# Designing a minibinder against a HigA antitoxin

The target is a HigA family addiction module antitoxin from Pseudomonadota.

Target sequence: MRTITRNAGIRQHNPPHPGEVLAGLWMGPLGLTVTAVADALGVSRKTVSKIVNGGGAITPEMAMRLELAFGASAQSWLGHQSAYDLWQVEQERARLAKQVQRIPQAA

Starting binder sequence: MSEKEIKRAAKRLFSELLRSLKANPEYDPKEVEDQFKRVLKILPDEVKKEFKKVFDKAQKDVSKKVKNGDYQEVIDALKELIDEI

Backbone model:
Amino acid sequence: MRTITRNAGIRQHNPPHPGEVLAGLWMGPLGLTVTAVADALGVSRKTVSKIVNGGGAITPEMAMRLELAFGASAQSWLGHQSAYDLWQVEQERARLAKQVQRIPQAA
Amino acid sequence: MSEKEIKRAAKRLFSELLRSLKANPEYDPKEVEDQFKRVLKILPDEVKKEFKKVFDKAQKDVSKKVKNGDYQEVIDALKELIDEI
């Protein structure tokens, strides 16, 4: 395989949690504190801290707040969350495979 | 900040950008370009001055490949930038 397409279903190894993206690509380079981000998003410092440390998920509402505050699309923020979540579940593939039966499909 | 430290900081930031873009299927070529331009703008002035020619070339390459609509070509342009800094 010489080409990987994003829509071909090939998942990237160990994608960053969206909080890592927020901290590393936005907060750090812009010199933004948790407090400043919380103020800009209109949420509590605790909410932002949970996201940044990887304990909080990006909801659709949070994705919209991030789009409004930073300009990166809500879809891209949700994409980070989905990629992260699927990678975590991928580590359980063997366990899930024992519980799930393939539904036969016509050729 | 020493030249070595400047190079390391810029390389780290673009490497983090590349990793995030590759991991997320929701980025289209235009949004990849937007993220690249944003990172260029927020770099310290020392970094921008030090690598001006490299960054100008990379920005032209990325913009050209975005017009082609090939996501992988844009990703490859970012990899080339990281190798040059």
């Amino acid at each position: 395989m010489r080409t990987i397409t994003r829509n071909a279903g090939i998942r990237q190894h160990n994608p960053p949690h969206p909080g890592e993206v927020l901290a590393g690509l936005w907060m750090g380079p812009l010199g933004l504190t948790v407090t400043a981000v919380a103020d800009a998003l209109g949420v509590s410092r605790k909410t932002v801290s949970k996201i940044v440390n990887g304990g909080g998920a990006i909801t659709p509402e949070m994705a919209m707040r991030l789009e409004l505050a930073f300009g990166a699309s809500a879809q891209s923020w949700l994409g980070h969350q989905s990629a992260y979540d699927l990678w975590q579940v991928e580590q359980e593939r063997a366990r899930l495979a024992k519980q799930v039966q393939r539904i036969p499909q016509a050729a | 900040m020493s030249e070595k430290e400047i190079k390391r900081a810029a390389k780290r930031l673009f490497s983090e950008l590349l990793r995030s873009l590759k991991a997320n299927p929701e980025y289209d070529p235009k949004e990849v370009e937007d993220q690249f331009k944003r990172v260029l703008k927020i770099l310290p002035d020392e970094v921008k001055k030090e690598f001006k020619k490299v960054f100008d070339k990379a920005q032209k390459d990325v913009s050209k490949k975005v017009k082609n609509g090939d996501y992988q070509e844009v990703i490859d342009a970012l990899k080339e930038l990281i190798d040059e800094i």

All structures and binding effects described here come from computation, not measurement.

## Helix 1 and the end of helix 2

The first design carries E16L. In helix 1 of the starting binder, Glu16 rests against target Leu25. The edit is expected to help, and this design becomes the incumbent, the base for further edits. Leu16 keeps that contact and also reaches target Pro16, Glu20 and Gly24. A branched nonpolar side chain probably covers this largely hydrophobic patch better, and it removes a negative charge from beside the target's glutamate.

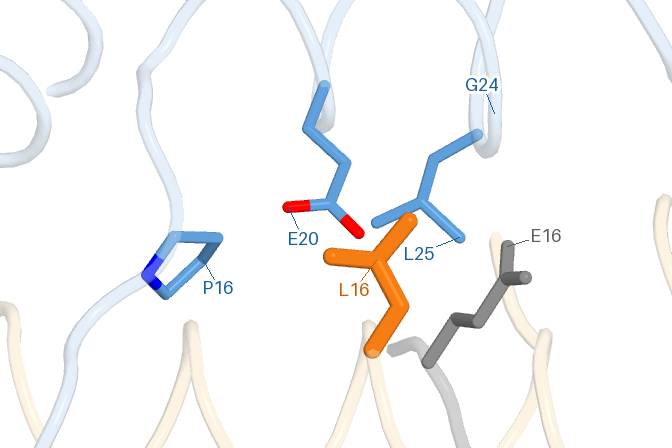
The E16L edit, with the old side chain in gray, the new one in orange, and target Pro16, Glu20, Gly24 and Leu25 in blue. These views use one predicted model apiece and draw its polar contacts as dashes; some don't hold up in repeat predictions, and the text doesn't count them.

L16Q replaces the leucine on that patch with glutamine. Predicted binding is much weaker, so leucine stays. Gln16 still meets target Gly24 and Leu25 but loses Pro16 and Glu20. Because glutamine is also uncharged, leucine's advantage seems to involve nonpolar packing and not merely the absence of charge.

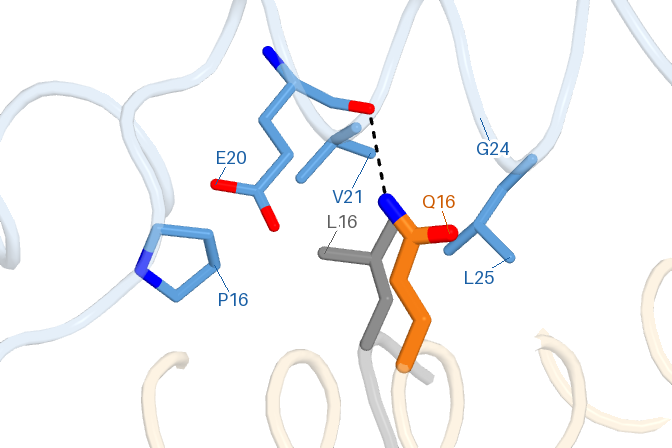
L16Q beside target Pro16, Glu20, Val21, Gly24 and Leu25.

The next design pairs R19E with I42W. Binder Arg19, in helix 1, hydrogen-bonds to the backbone of target Asn14, lies against target Pro16 and forms a salt bridge with target Glu20. Binder Ile42, in helix 2, touches target Pro29. The result is a predicted loss, and both edits are dropped. The binder shifts, with Glu19 hydrogen-bonding to target Gln12, and Trp42 lying on target Gly28 and Pro29 while bonding to the glycine's backbone. Reversing the charge that paired with target Glu20 is a plausible cause, though the bulky tryptophan may contribute.

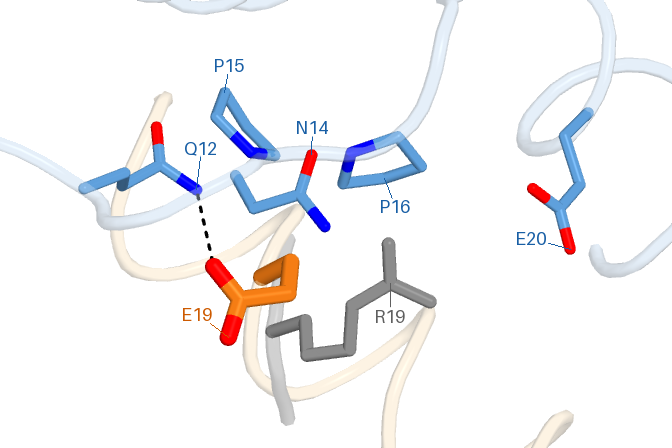
R19E with target Gln12, Asn14, Pro15, Pro16 and Glu20.

L17F enlarges a helix 1 residue that contacts target Leu25, while R19K exchanges the salt-bridging arginine for lysine. This design is predicted to bind more weakly than the incumbent and is set aside. Phe17 still contacts target Leu25, but Lys19 only grazes target Pro16, without the hydrogen bond or salt bridge. Positive charge alone may not replace arginine's reach and hydrogen-bonding geometry, although the effect of L17F cannot be separated out.

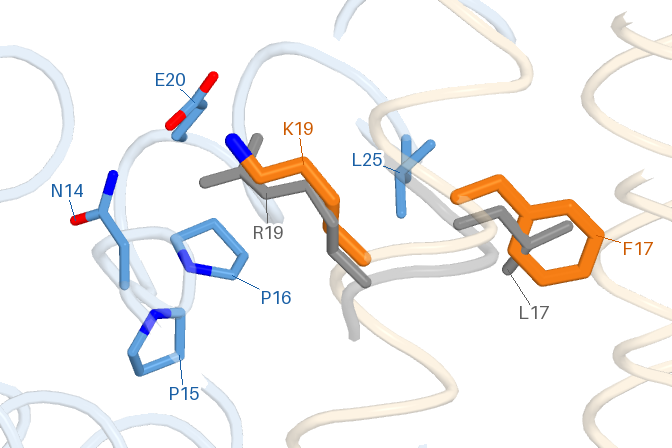
R19K and L17F with target Asn14, Pro15, Pro16, Glu20 and Leu25.

S20A and I42A come next. Binder Ser20, in helix 1, lightly brushes target Pro16, Val21, Leu25 and His80, and binder Ile42 sits on target Pro29. The modelled interface improves, and both edits join the incumbent. Ala20 brushes the same target residues except Leu25, and Ala42 still reaches the proline. Removing a hydroxyl from mostly nonpolar surroundings may be favorable, but the contacts offer no clear explanation, and neither edit is tested alone.

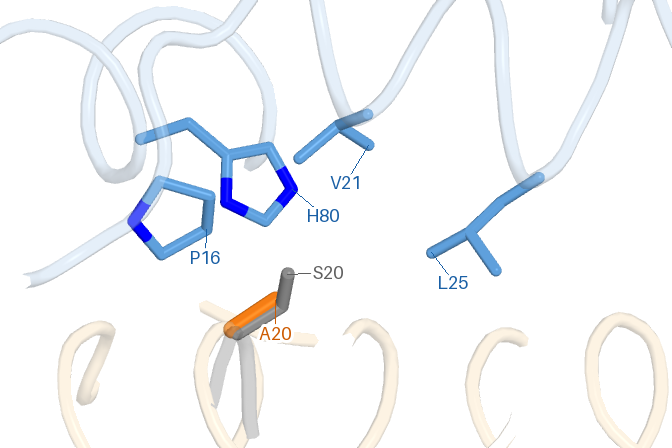
S20A among target Pro16, Val21, Leu25 and His80.

Also in helix 1, L16H alters the leucine covering target Pro16, Glu20, Gly24 and Leu25, and A23L enlarges an alanine that touches target Pro15. The predicted loss is large, and the incumbent stands. The binder cannot be placed reliably, so its new contacts are unknown. A polar ring may suit the leucine's patch poorly, the larger Leu23 may crowd the target, or both.

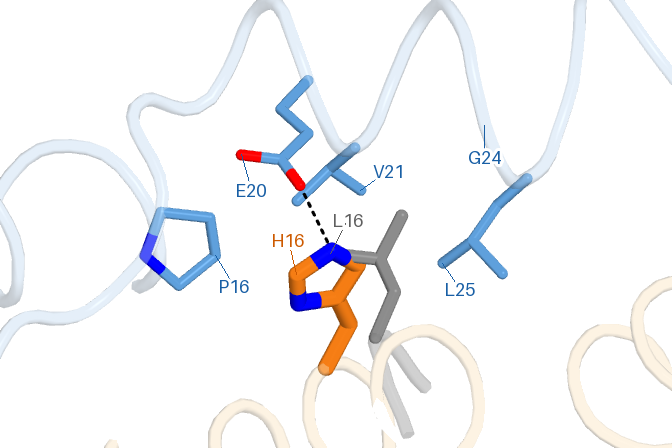
L16H with target Pro16, Glu20, Val21, Gly24 and Leu25.

## The connecting loop and the face of helix 2

Another design combines E26D, Q35A and S63K. Binder Glu26, in the loop after helix 1, forms a salt bridge with target Arg6 and touches target Gln75 and Gly79. Gln35, in binder helix 2, lies against target Leu25 and Trp26, while Ser63, in helix 3, has no lasting target contact. Predicted binding is stronger, and all three edits are carried forward. Asp26 gives up the salt bridge but hydrogen-bonds to target Gln75, and neither Ala35 nor Lys63 steadily touches the target. Binder Arg38 gains a hydrogen bond to the backbone of target Leu25. The shorter side chains may let these bonds form, but no single edit can take the credit.

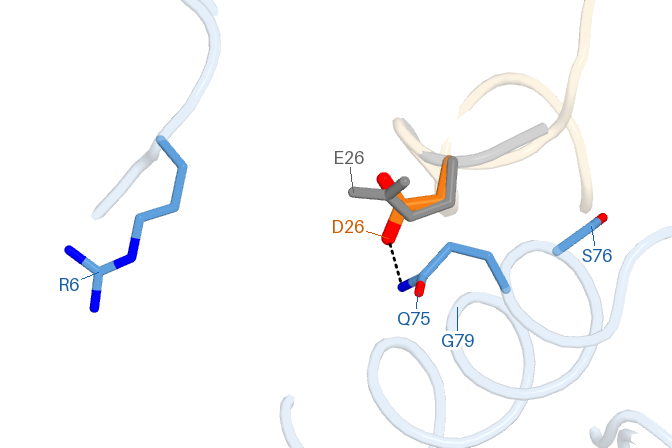
E26D with target Arg6, Gln75, Ser76 and Gly79.

N24L, E31R and R38V all change polar contacts. In the binder's loop, Asn24 hydrogen-bonds to target His80 and the Ser76 backbone. In helix 2, Glu31 bonds to target Ser73 and Ser76, and Arg38 bonds to the target's Leu25 backbone while lying across Trp26 and Leu30. The modelled interface deteriorates sharply, and the edits are discarded. The binder shifts, leaving Leu24 on target Ser76 and His80, Arg31 on target Ala72, and Val38 on target Trp26 and Pro29. None of the replacements hydrogen-bonds to the target, which probably explains their combined cost.

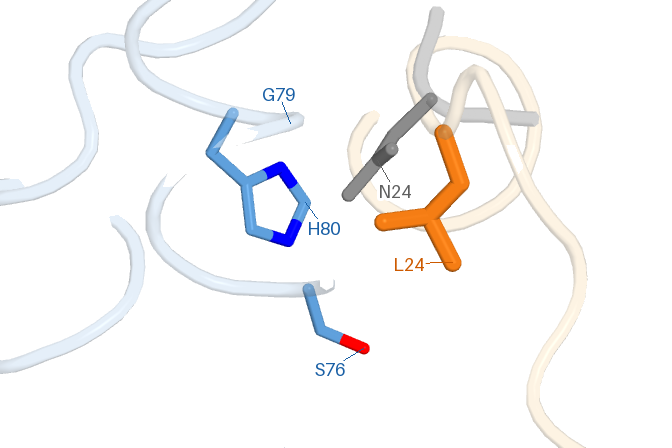
N24L beside target Ser76, Gly79 and His80.

## Around target Gln12, Ser73 and His80

K22A shortens a helix 1 lysine that touches target Gln12, and E84K reverses a charge in helix 4 that has no steady target partner. Predicted binding is about the same, so the incumbent remains. Ala22 still touches target Gln12, and its backbone hydrogen-bonds to target Arg6. The long lysine side chain appears dispensable.

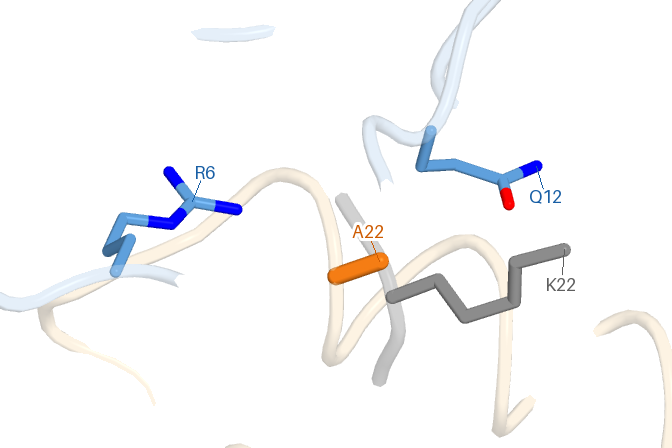
K22A with target Arg6 and Gln12.

Y27F removes the hydroxyl from a loop tyrosine that leans on target His80. The edit is expected to make little difference and is not kept. Phe27 leans on the same histidine, suggesting that the ring is enough for this contact.

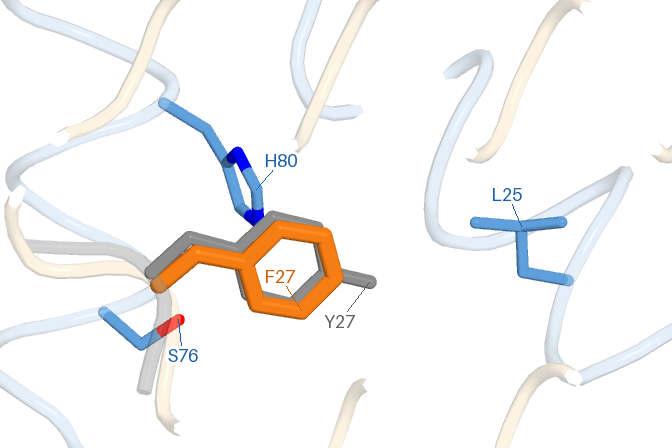
Y27F with target Leu25, Ser76 and His80.

The following design joins Y27F to S2T, near the binder's amino terminus, and F55L, in helix 3. Of the original residues, only Tyr27 steadily touches the target, at His80. There is no clear predicted gain or loss, and the incumbent is retained. Phe27 again preserves the contact, while Thr2 and Leu55 make no lasting ones, which probably explains why they are tolerated.

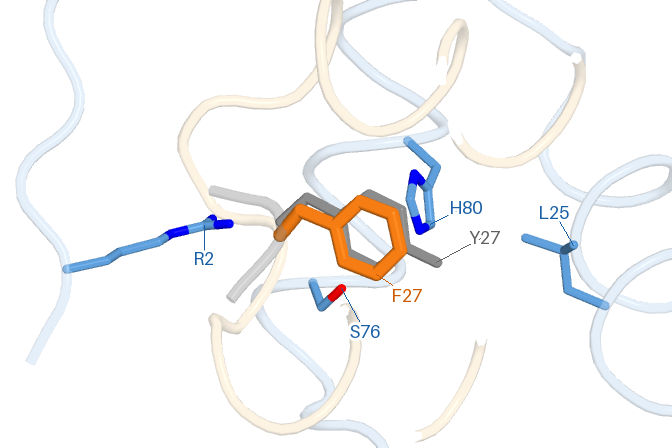
Y27F with target Arg2, Leu25, Ser76 and His80.

E31H replaces the helix 2 glutamate that touches target Ala72 and hydrogen-bonds to target Ser73, including its backbone, and Ser76. This edit is expected to hurt, so glutamate stays. His31 keeps the alanine contact and bonds to the backbone of target Gly71, but loses the serines. A carboxylate can accept hydrogen bonds from several neighboring donors at once, an arrangement histidine apparently cannot reproduce here.

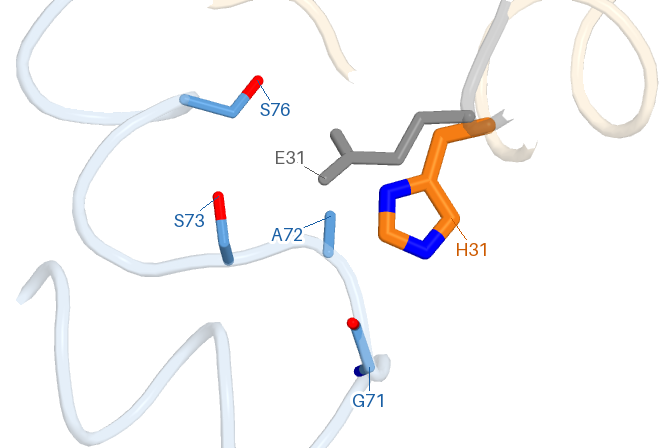
E31H with target Gly71, Ala72, Ser73 and Ser76.

## Along helix 1 and the neighboring helices

S15T, in helix 1, and I75L, in helix 4, change binder residues without stable target contacts. Predicted binding is essentially level with the incumbent's, and neither edit is adopted. Thr15 and Leu75 likewise form no stable contacts. Binder Lys22 loses touch with target Gln12, another hint that this contact matters little.

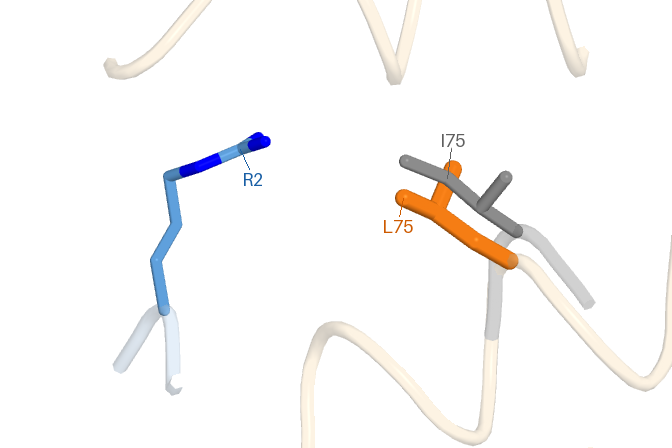
I75L with target Arg2.

L13I, L16F and E31F are tried together. Binder Leu13 touches target Gly24, binder Leu16 covers the adjoining patch, and binder Glu31 bonds to the target's serines. The design is predicted to bind far more weakly and is dropped. Ile13 only skims the glycine, Phe16 contacts target Pro16, Glu20, Val21 and Leu25, and Phe31 contacts target Val21, Leu25, Trp26 and Ala72. Position 31 loses its hydrogen bonds, and binder Arg19 loses its salt bridge. The added aromatic packing seems unable to repay these losses, though each edit's share is unknown.

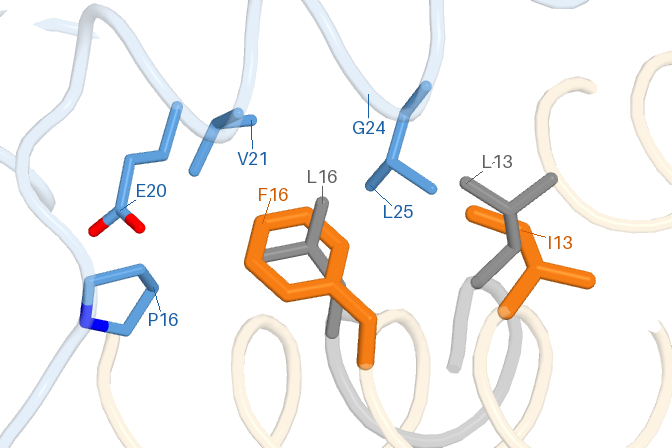
L16F and L13I with target Pro16, Glu20, Val21, Gly24 and Leu25.

The next edits are R19L, N24H and V39F. Binder Arg19 bonds to target Asn14 and Glu20, binder Asn24 bonds to target Ser76 and His80, and Val39, in binder helix 2, grazes target Leu25 and Pro29. A large predicted loss leaves the incumbent in place. No dependable bound arrangement emerges, so contacts cannot explain the result. Replacing both polar residues is a likely cause, since each was also changed in an earlier design with weaker predicted binding, but crowding by Phe39 is possible too.

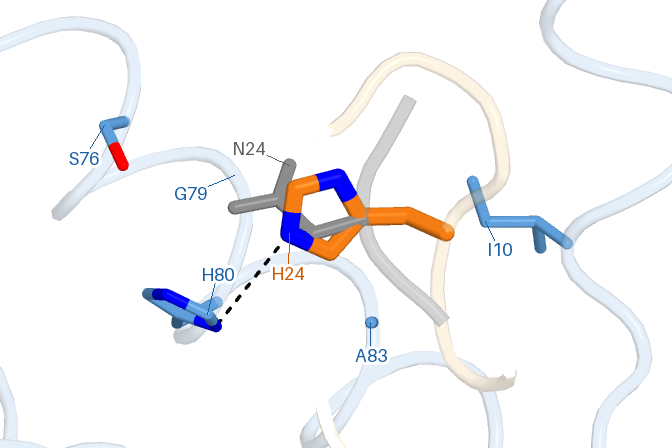
N24H with target Ile10, Ser76, Gly79, His80 and Ala83.

K22A and E84K return, now with V54D in helix 3. Binder Lys22 touches target Gln12, whereas Val54 and Glu84 have no persistent target partner. Predicted binding hardly changes, and the incumbent is kept. Ala22 now only brushes target Ile10 and Gln12, and Asp54 and Lys84 gain no steady contacts. Position 22 again seems to contribute little.

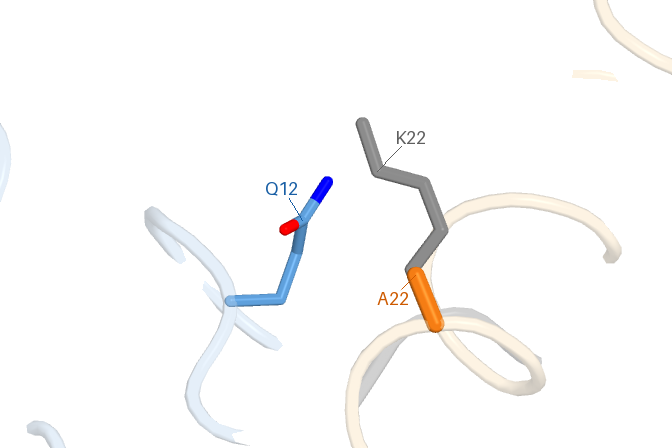
K22A beside target Gln12.

L16Y puts tyrosine where the binder's leucine meets target Pro16, Glu20, Gly24 and Leu25. The modelled interface deteriorates greatly, and leucine is retained. Tyr16 contacts only target Glu20. Its rigid, hydroxyl-tipped ring is probably too long and too polar for this patch.

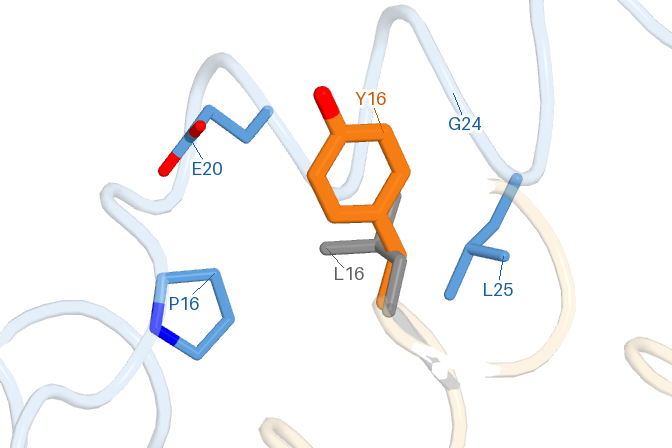
L16Y with target Pro16, Glu20, Gly24 and Leu25.

## The whole interface

The best design carries E16L, S20A, E26D, Q35A, I42A and S63K. It is predicted to bind much more tightly than the starting binder, and its interface is modelled with confidence.

Final binder sequence: MSEKEIKRAAKRLFSLLLRALKANPDYDPKEVEDAFKRVLKALPDEVKKEFKKVFDKAQKDVKKKVKNGDYQEVIDALKELIDEI

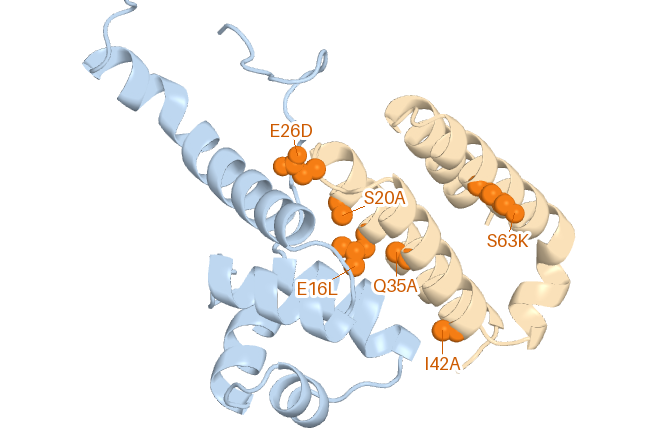
The whole final complex, with the target in pale blue, the binder in pale orange, and side chains that differ from the start as orange spheres.

The predictions favor a medium-sized aliphatic side chain at binder position 16, covering target Pro16, Glu20, Gly24 and Leu25, with binder Leu13 and Leu17 alongside. Around this patch they favor specific polar partners: Arg19 for target Asn14 and Glu20, Asn24 for target Ser76 and His80, and Glu31 for target Ser73 and Ser76. Binder Asp26 and Arg38 add hydrogen bonds to target Gln75 and the Leu25 backbone, respectively. Of these polar positions, only 31 is tested alone, so the other preferences are less certain.

Alanine appears sufficient at binder positions 20, 35 and 42, either tyrosine or phenylalanine serves at 27, and position 22 tolerates shortening. The predictions disfavor polar or aromatic residues at position 16, and they disfavor trading the surrounding hydrogen bonds for extra hydrophobic bulk.